# Fitting a nanobody to a bacterial DUF3368 protein

A site that mixes oily side chains, charges and exposed backbone poses a chemical problem: how can a binder bury nonpolar surface without leaving polar groups stranded? Here the target is a bacterial DUF3368 domain-containing protein, possibly one domain of it, and the binder is a nanobody. Every structure and outcome below is computed, and none is measured.

Target sequence: MIVISNTGPLVALAKLDRMDLLNQLVPDGVFIPHIIQRELWAKSSFESAALEAALDGFIQVRSKPETVPVAVELATMYLDEGEKQVVRLAASLDEPLFVLLDDNAGRKAAQKLDLAITGTAGLLVSAKKQGLIPAVIPLLEALRTHGYWLSDELVEHVRRLVKE

Starting nanobody: QVQLVESGGGLVQPGGSLRLSCVDSRSTLSTSVKNWYRQAPGKERELVAALQPLGRTYYADSVKGRFTISRDNAKNTVYLQMRDLKPEDTAVYYCNLIEYEYPTPSPWGQGTQVTVSS

Predicted starting complex, target first:
């Protein structure tokens, strides 16, 4: 099963220095549309080296479709361009996949199109369940110190789910 | 943890049909991606079919037009209807579930053997 990813989750994993988790969880491949590649290259921070290494390695670029069915257009028309291209690319593929999105609008659009979704927190829960990390909550708290906004409600939901 | 039990395998002649079943005791089918895999002797396990919660499907090229994945939520059961079976379809067949938000595959069961012999 492959992943089609947005910018946010990739930056989050890079800030945690845990891009390795994505490669281990998704061995069949991680793909991004061109706009996400451009957004990642525009980063100029300490995580840039990890993002560049992943872009030169296991993350591959795929072209978004030129046209989409009306249902796909309607579900995605109000998304920002990055999310729009991520969801439209995923909907165009005849492959088993997950869409990696943290934003609610993109997630709702993907659900309307019957695309399987996950986010940064979901990947970390999966990593713990597979024994790749000992705990999720410390990594969520680390994301907050890097400026990621995570609601107390989300963190507490995850805490109950993973029993931490 | 989800526990899945595969059944419905057997010995069949080329061109024959079988329907495999996968029973989920925990009633998570409505929120999960349902998958069928197979593993032939000496080969890696491969994805054969997938079914998304609202009905979106995937099929491997080798089985398109011959296999159909479906579900019965009332029976907590996932099916793989196999038609026009070929010797190349001989394998142990496994199902699993992957939940939406938390894409952790369910543990592998023992599977069900399908043997297509001339």

Numbering runs sequentially along each chain, without an antibody scheme. Changes are always in the binder, and each design is compared with the parent, the best design so far. Initially, binder CDR2 lies along the target's D94–P96 and D114 loops, while CDR3 reaches across strand residue F98 to the helix bearing V125.

## The CDR2 and CDR3 contacts

What does L54F + Y102L do, with one change in each loop?

Prediction: The modelled interaction gets much weaker. In the parent, L54 packs against target D114 and hydrogen-bonds to it through the backbone, while Y102 covers target G122, V125 and L161. The new design has no reliable placement, so neither change can be singled out.

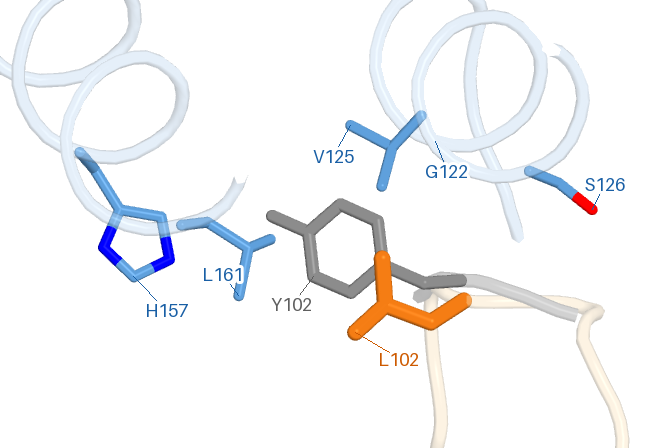
Y102L near target G122, V125 and L161, with the old side chain gray, the new one orange and target residues blue. Throughout, dashed lines are the polar contacts of just the one model drawn; the description keeps to bonds found in a majority of the models.

How does Q52R + P103I fare?

Prediction: The modelled interaction weakens. R52 packs against target D114, which Q52 only grazed. I103 keeps proline's contacts with target F98 and T118, adding L123 and a backbone hydrogen bond to S126. However, binder Y58 and K64 lose target D94, and R56 loses L115, which may outweigh those gains.

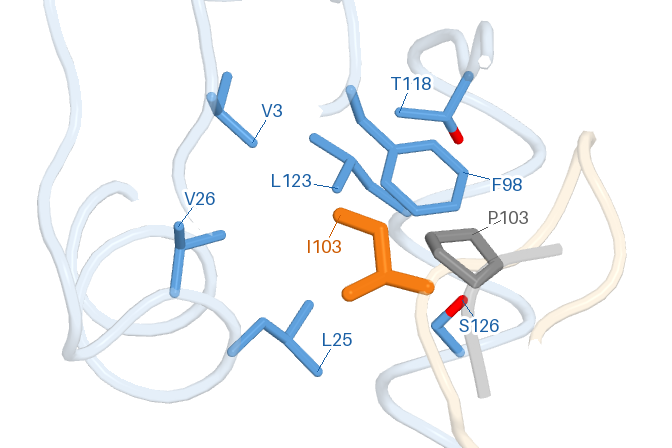
P103I among target F98, T118, L123 and S126.

What if Y58R + I98Q replaces a ring in CDR2 and a hydrocarbon in CDR3?

Prediction: A far weaker modelled interaction results, with no dependable pose. Y58 lay across target D94, E95 and P96, and I98 against M1 and F98. Arginine might seem suited to the acidic loop, but both changes make packing residues more polar, a possible cost.

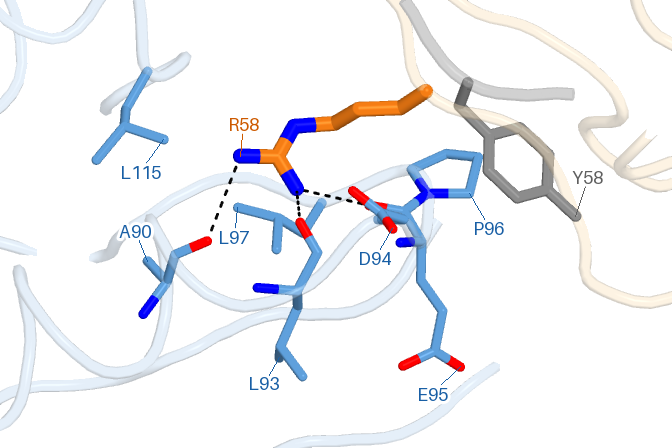
Y58R beside target D94, E95 and P96.

What follows from Y58N + E101G + T104V?

Prediction: The modelled interaction weakens sharply, and the binder's position becomes uncertain. The changes remove the ring on the target's D94–P96 loop, E101's salt bridge to target R107 and the hydroxyl of T104, a residue that hydrogen-bonded to target S126. Their separate effects are unknown.

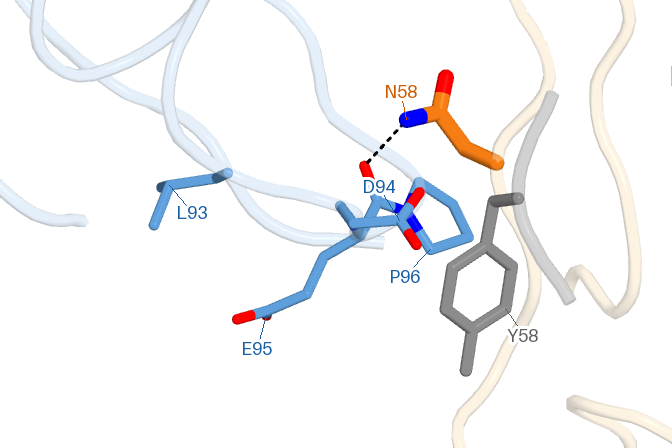
Y58N next to target L93 through P96.

What is the effect of Q52W + T104D?

Prediction: This pair greatly weakens the modelled interaction. Q52 only brushed target L97, D114 and A116, while T104 met S126 and K129. Tryptophan adds bulk and aspartate adds charge, but without a credible complex, neither a clash nor a new salt bridge can be established.

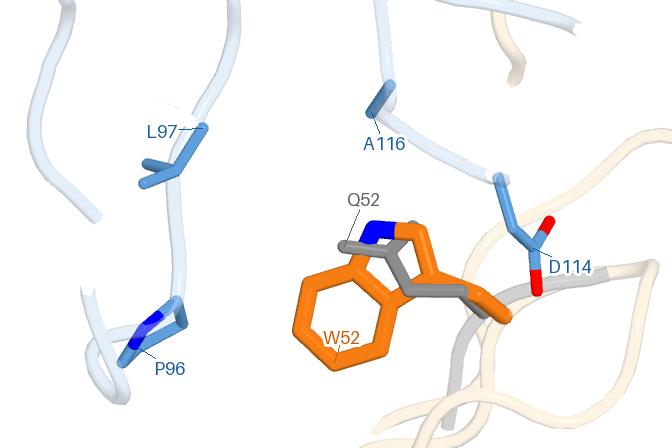
Q52W near target L97, D114 and A116.

## CDR2 along the acidic loops

How does P53L + Y102F compare with the parent?

Prediction: The modelled interaction stays about the same, and the parent is kept. Leucine supplies the backbone NH that proline lacks, and L53 makes a backbone hydrogen bond to target D114. F102 retains target G122, V125 and L161 and adds H157, suggesting that the tyrosine hydroxyl is dispensable.

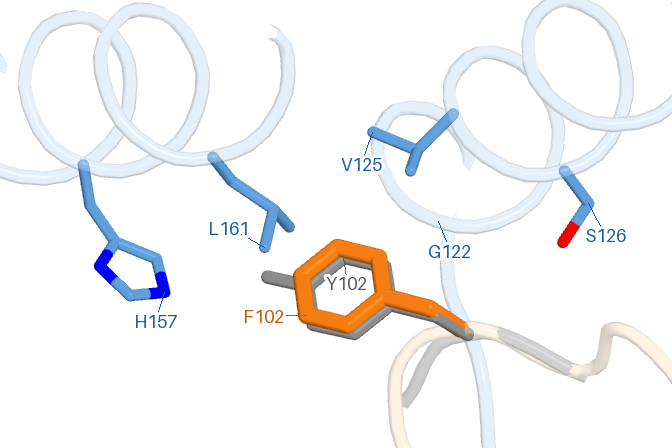
Y102F against target G122, V125, H157 and L161.

What happens with Q52K + P103T?

Prediction: The modelled interaction is much weaker, and no trustworthy pose emerges. Lysine brings charge to a position that lightly touched target D114. Threonine puts a hydroxyl where P103 packed on target F98 and T118, which may suit that largely nonpolar spot poorly.

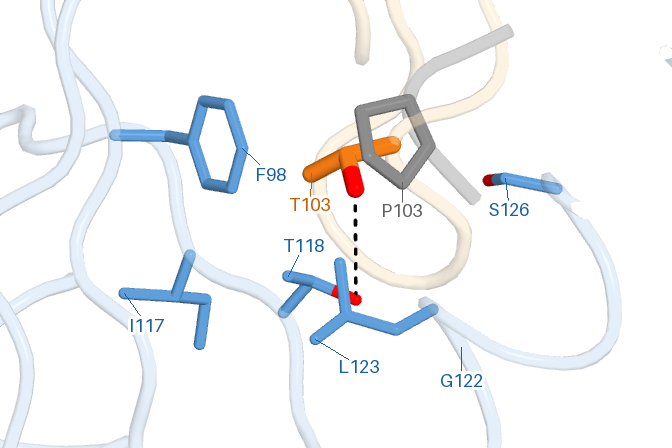
P103T beside target F98, T118 and L123.

And Q52K + L54N, both in CDR2?

Prediction: The modelled interaction falls off steeply. Both original residues bordered target D114, and L54 packed against it. Lysine and asparagine could in principle bond to aspartate, yet the binder finds no convincing placement. Complementary chemistry on paper is evidently not enough.

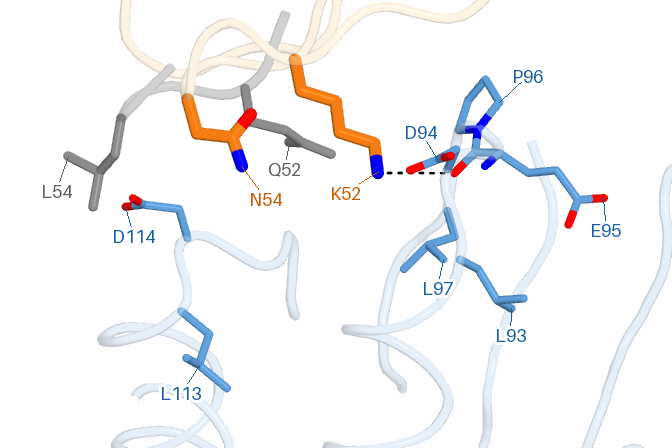
Q52K + L54N near target L97, L113 and D114.

Where does Q52N + Y58F lead?

Prediction: It leads to a far weaker modelled interaction, with the pose unresolved. The glutamine near target D114 merely shortens, and the ring on target D94–P96 merely loses its hydroxyl. The parent's contacts do not explain so large an effect.

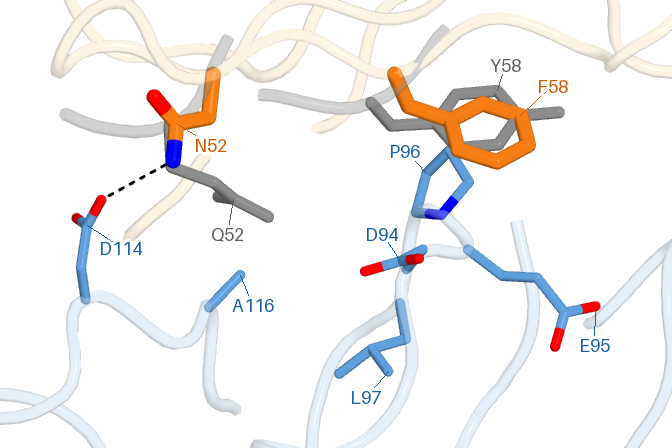
Q52N + Y58F with target D94, E95, P96 and D114.

## CDR3 at the helix and neighboring contacts

What comes of the adjacent CDR3 changes Y102L + P103I?

Prediction: The modelled interaction gets stronger, and this design becomes the parent. I103 reaches target L25 and L123 as well as F98 and T118, and its backbone hydrogen-bonds to S126. L102 trades target G122 and L161 for K129 while keeping V125, and binder T104 gains hydrogen bonds to Q130 and the S126 backbone. Fuller nonpolar packing probably helps. Both changes appeared earlier in weaker designs, so their partners matter.

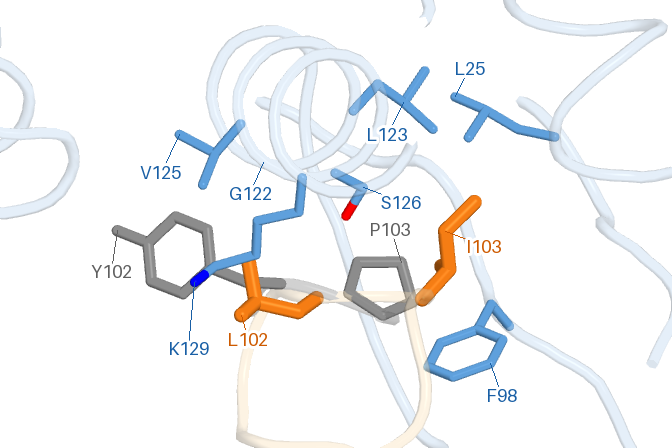
Y102L + P103I among target L25, F98, L123, V125 and K129.

What does V33L + Y58N do, in CDR1 and CDR2?

Prediction: The modelled interaction gets weaker. L33 packs on target M1 and F98, where valine had only slight contact with M1 and A116. N58 hydrogen-bonds to the target E95 backbone and keeps P96, but gives up D94. The new bond may not repay the lost packing.

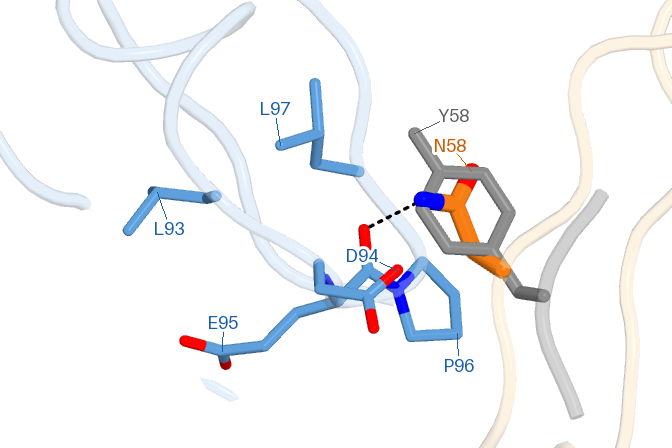
Y58N alongside target D94, E95 and P96.

How about R56M + I98V + Y100L?

Prediction: The modelled interaction becomes much weaker, leaving no reliable pose. R56 packed on target D114 and L115 and hydrogen-bonded to the A91 and L93 backbone, which methionine's side chain cannot mimic. I98 touched target M1 and F98, while Y100 in this parent bonded to Q111 and packed on I117. Any of these could matter.

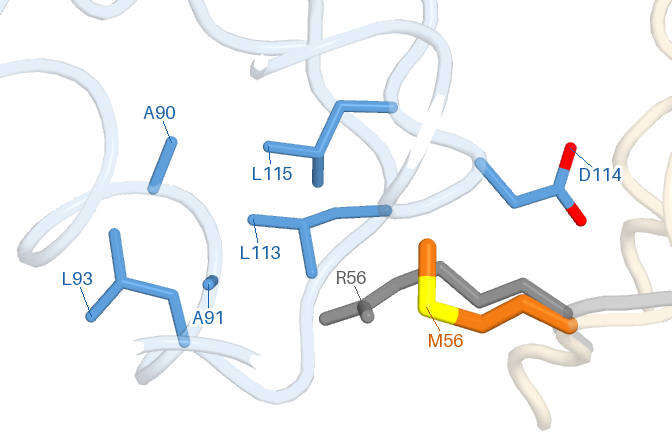
R56M near target A91, L93, D114 and L115.

What results from T104V + S106G in CDR3?

Prediction: A stronger modelled interaction makes this the new parent. V104 keeps threonine's packing on target S126 and Q130 without its hydrogen bonds, so those bonds appear unnecessary here. Position 106 has no lasting target contact before or after. Glycine might ease the loop's shape, but the contacts leave the gain unexplained.

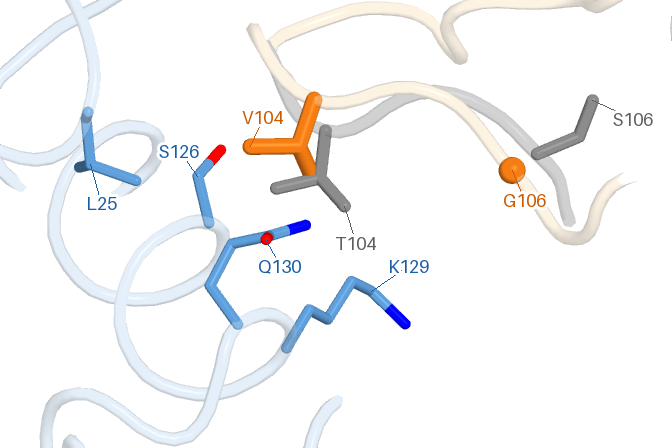
T104V + S106G with target S126, K129 and Q130.

How does Y58F + I103L + V104T turn out?

Prediction: The modelled interaction is far weaker. Yet F58 keeps target D94–P96, and L103 keeps all of isoleucine's partners. T104 still packs on target Q130 but loses S126. Such similar contacts cannot account for the size of the drop.

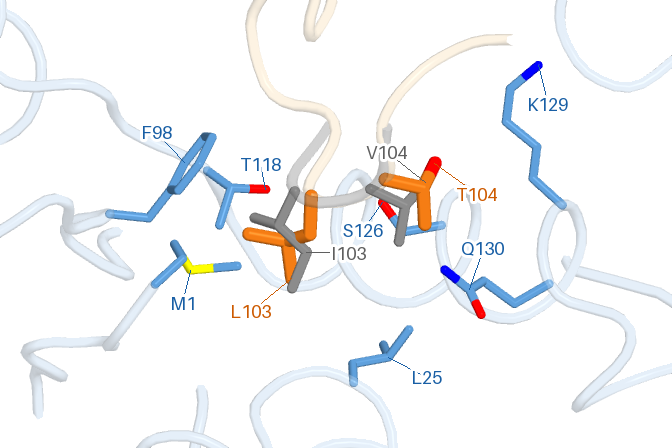
I103L + V104T near target L25, F98, S126 and Q130.

What is the outcome of E101F + V104S?

Prediction: The modelled interaction weakens. F101 exchanges the salt bridge to target R107 for packing on R107, T118, G119, A121 and G122, keeping its backbone bond to T118. S104 hydrogen-bonds to target Q130 but no longer packs on S126. Touching more residues does not guarantee a better fit.

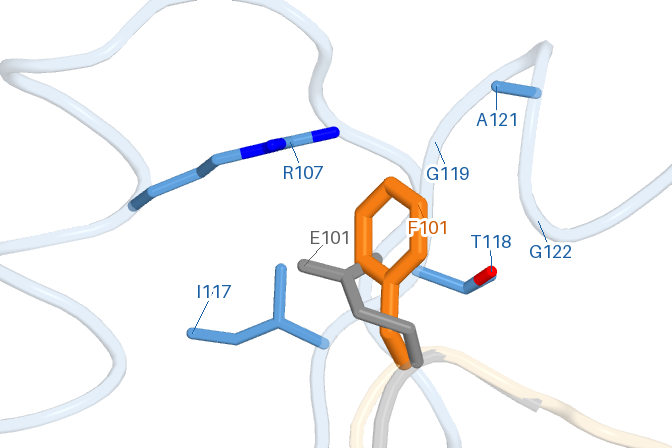
E101F over target R107, T118, G119, A121 and G122.

## Around target F98 and its flanking loops

What happens with A50F + T57A + E101G?

Prediction: The modelled interaction strengthens, and the parent now carries all three changes. A50 scarcely reached target M1, whereas F50 packs on M1, P96 and F98, plausibly filling a nonpolar gap. A57 gives up a faint contact with target D94. G101 loses the R107 salt bridge but keeps the backbone bond to T118. Binder V33 also gains target F98, and Q52 gains L115. No change is tested alone.

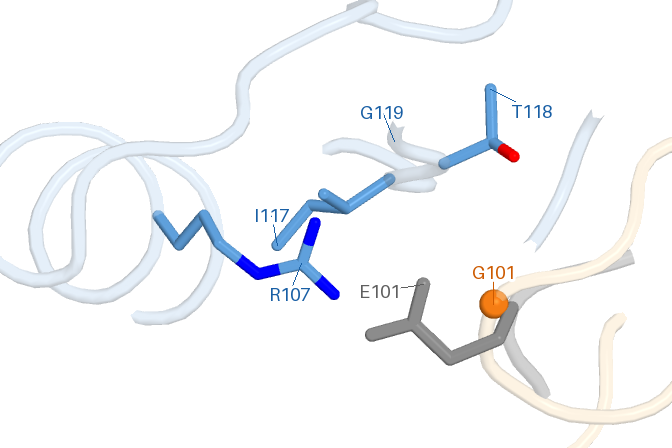
E101G beside target R107, I117, T118 and G119.

What if two tyrosines are replaced, in Y58V + Y100W?

Prediction: The modelled interaction is essentially unchanged, so the parent stays. V58 holds target E95 and P96 but loses D94, and W100 packs on target Q111 in place of a hydrogen bond. Neither tyrosine seems indispensable here, although opposing effects could cancel.

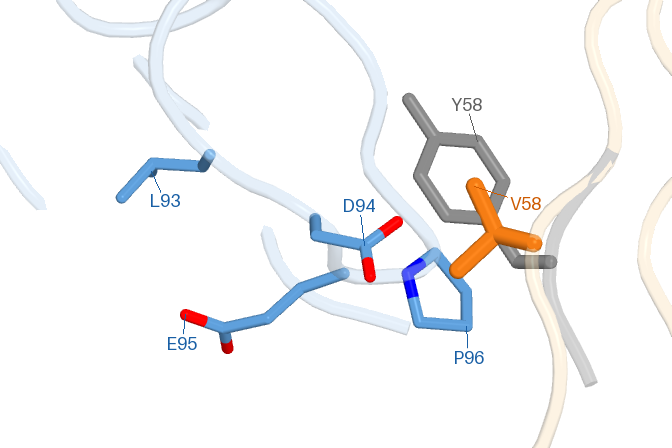
Y58V next to target D94, E95 and P96.

How does V33L + P53L affect this parent?

Prediction: The modelled interaction grows stronger, and both changes are kept. L33 adds target A116 to its F98 contact, and L53 gains a backbone hydrogen bond to D114. Binder Y100 switches its hydrogen bond from target Q111 to the L115 backbone, while Q52 loses L115 and R56 loses L93. Neither change came with a gain earlier, so context probably matters.

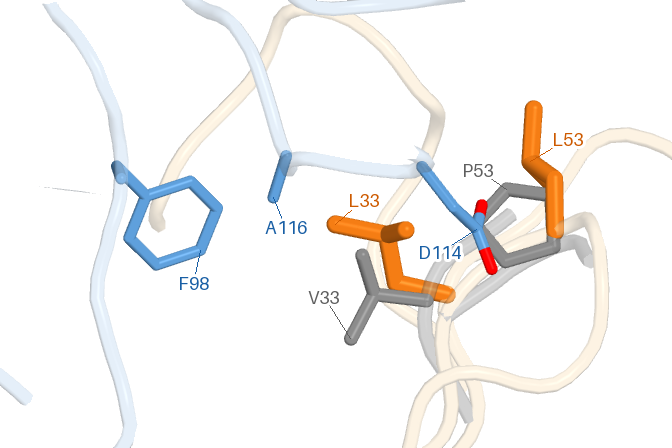
V33L + P53L with target F98, D114 and A116.

## What the target asks of a binder

The best design overall carries V33L + A50F + P53L + T57A + E101G + Y102L + P103I + T104V + S106G. Its modelled interaction is much stronger than at the start, and its pose is predicted with confidence.

Final nanobody: QVQLVESGGGLVQPGGSLRLSCVDSRSTLSTSLKNWYRQAPGKERELVAFLQLLGRAYYADSVKGRFTISRDNAKNTVYLQMRDLKPEDTAVYYCNLIEYGLIVPGPWGQGTQVTVSS

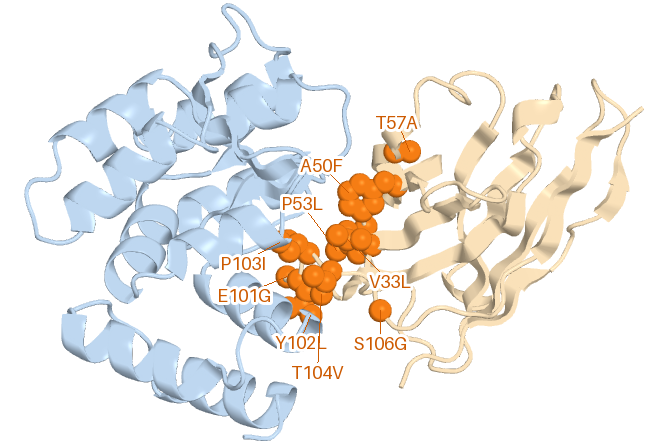
The final complex, with the target pale blue, the binder pale orange and side chains that differ from the start as orange spheres.

The predictions favor nonpolar side chains around target M1, P96 and F98, supplied by binder L33, L47, F50 and I98. They also favor aliphatic residues toward the helix: L102 on target V125 and K129, I103 among L25, F98 and L123, and V104 on S126 and Q130.

Much of the favored polar contact uses backbone. Binder residues 53–56 bond to target D114 this way, which suits a non-proline residue at 53, and G101 bonds to T118 without needing a side chain. Binder R56 and Y100 bond to target backbone, while K64 pairs with target D94 and Y58 packs along that loop.

The predictions argue for caution in replacing Q52, L54 or R56, shrinking I98, or putting polar side chains at 103 and 104. Arginine, asparagine and phenylalanine at 58 also appear only in designs with weaker modelled interactions. Because changes always came in groups, these warnings apply most firmly to the combinations tried.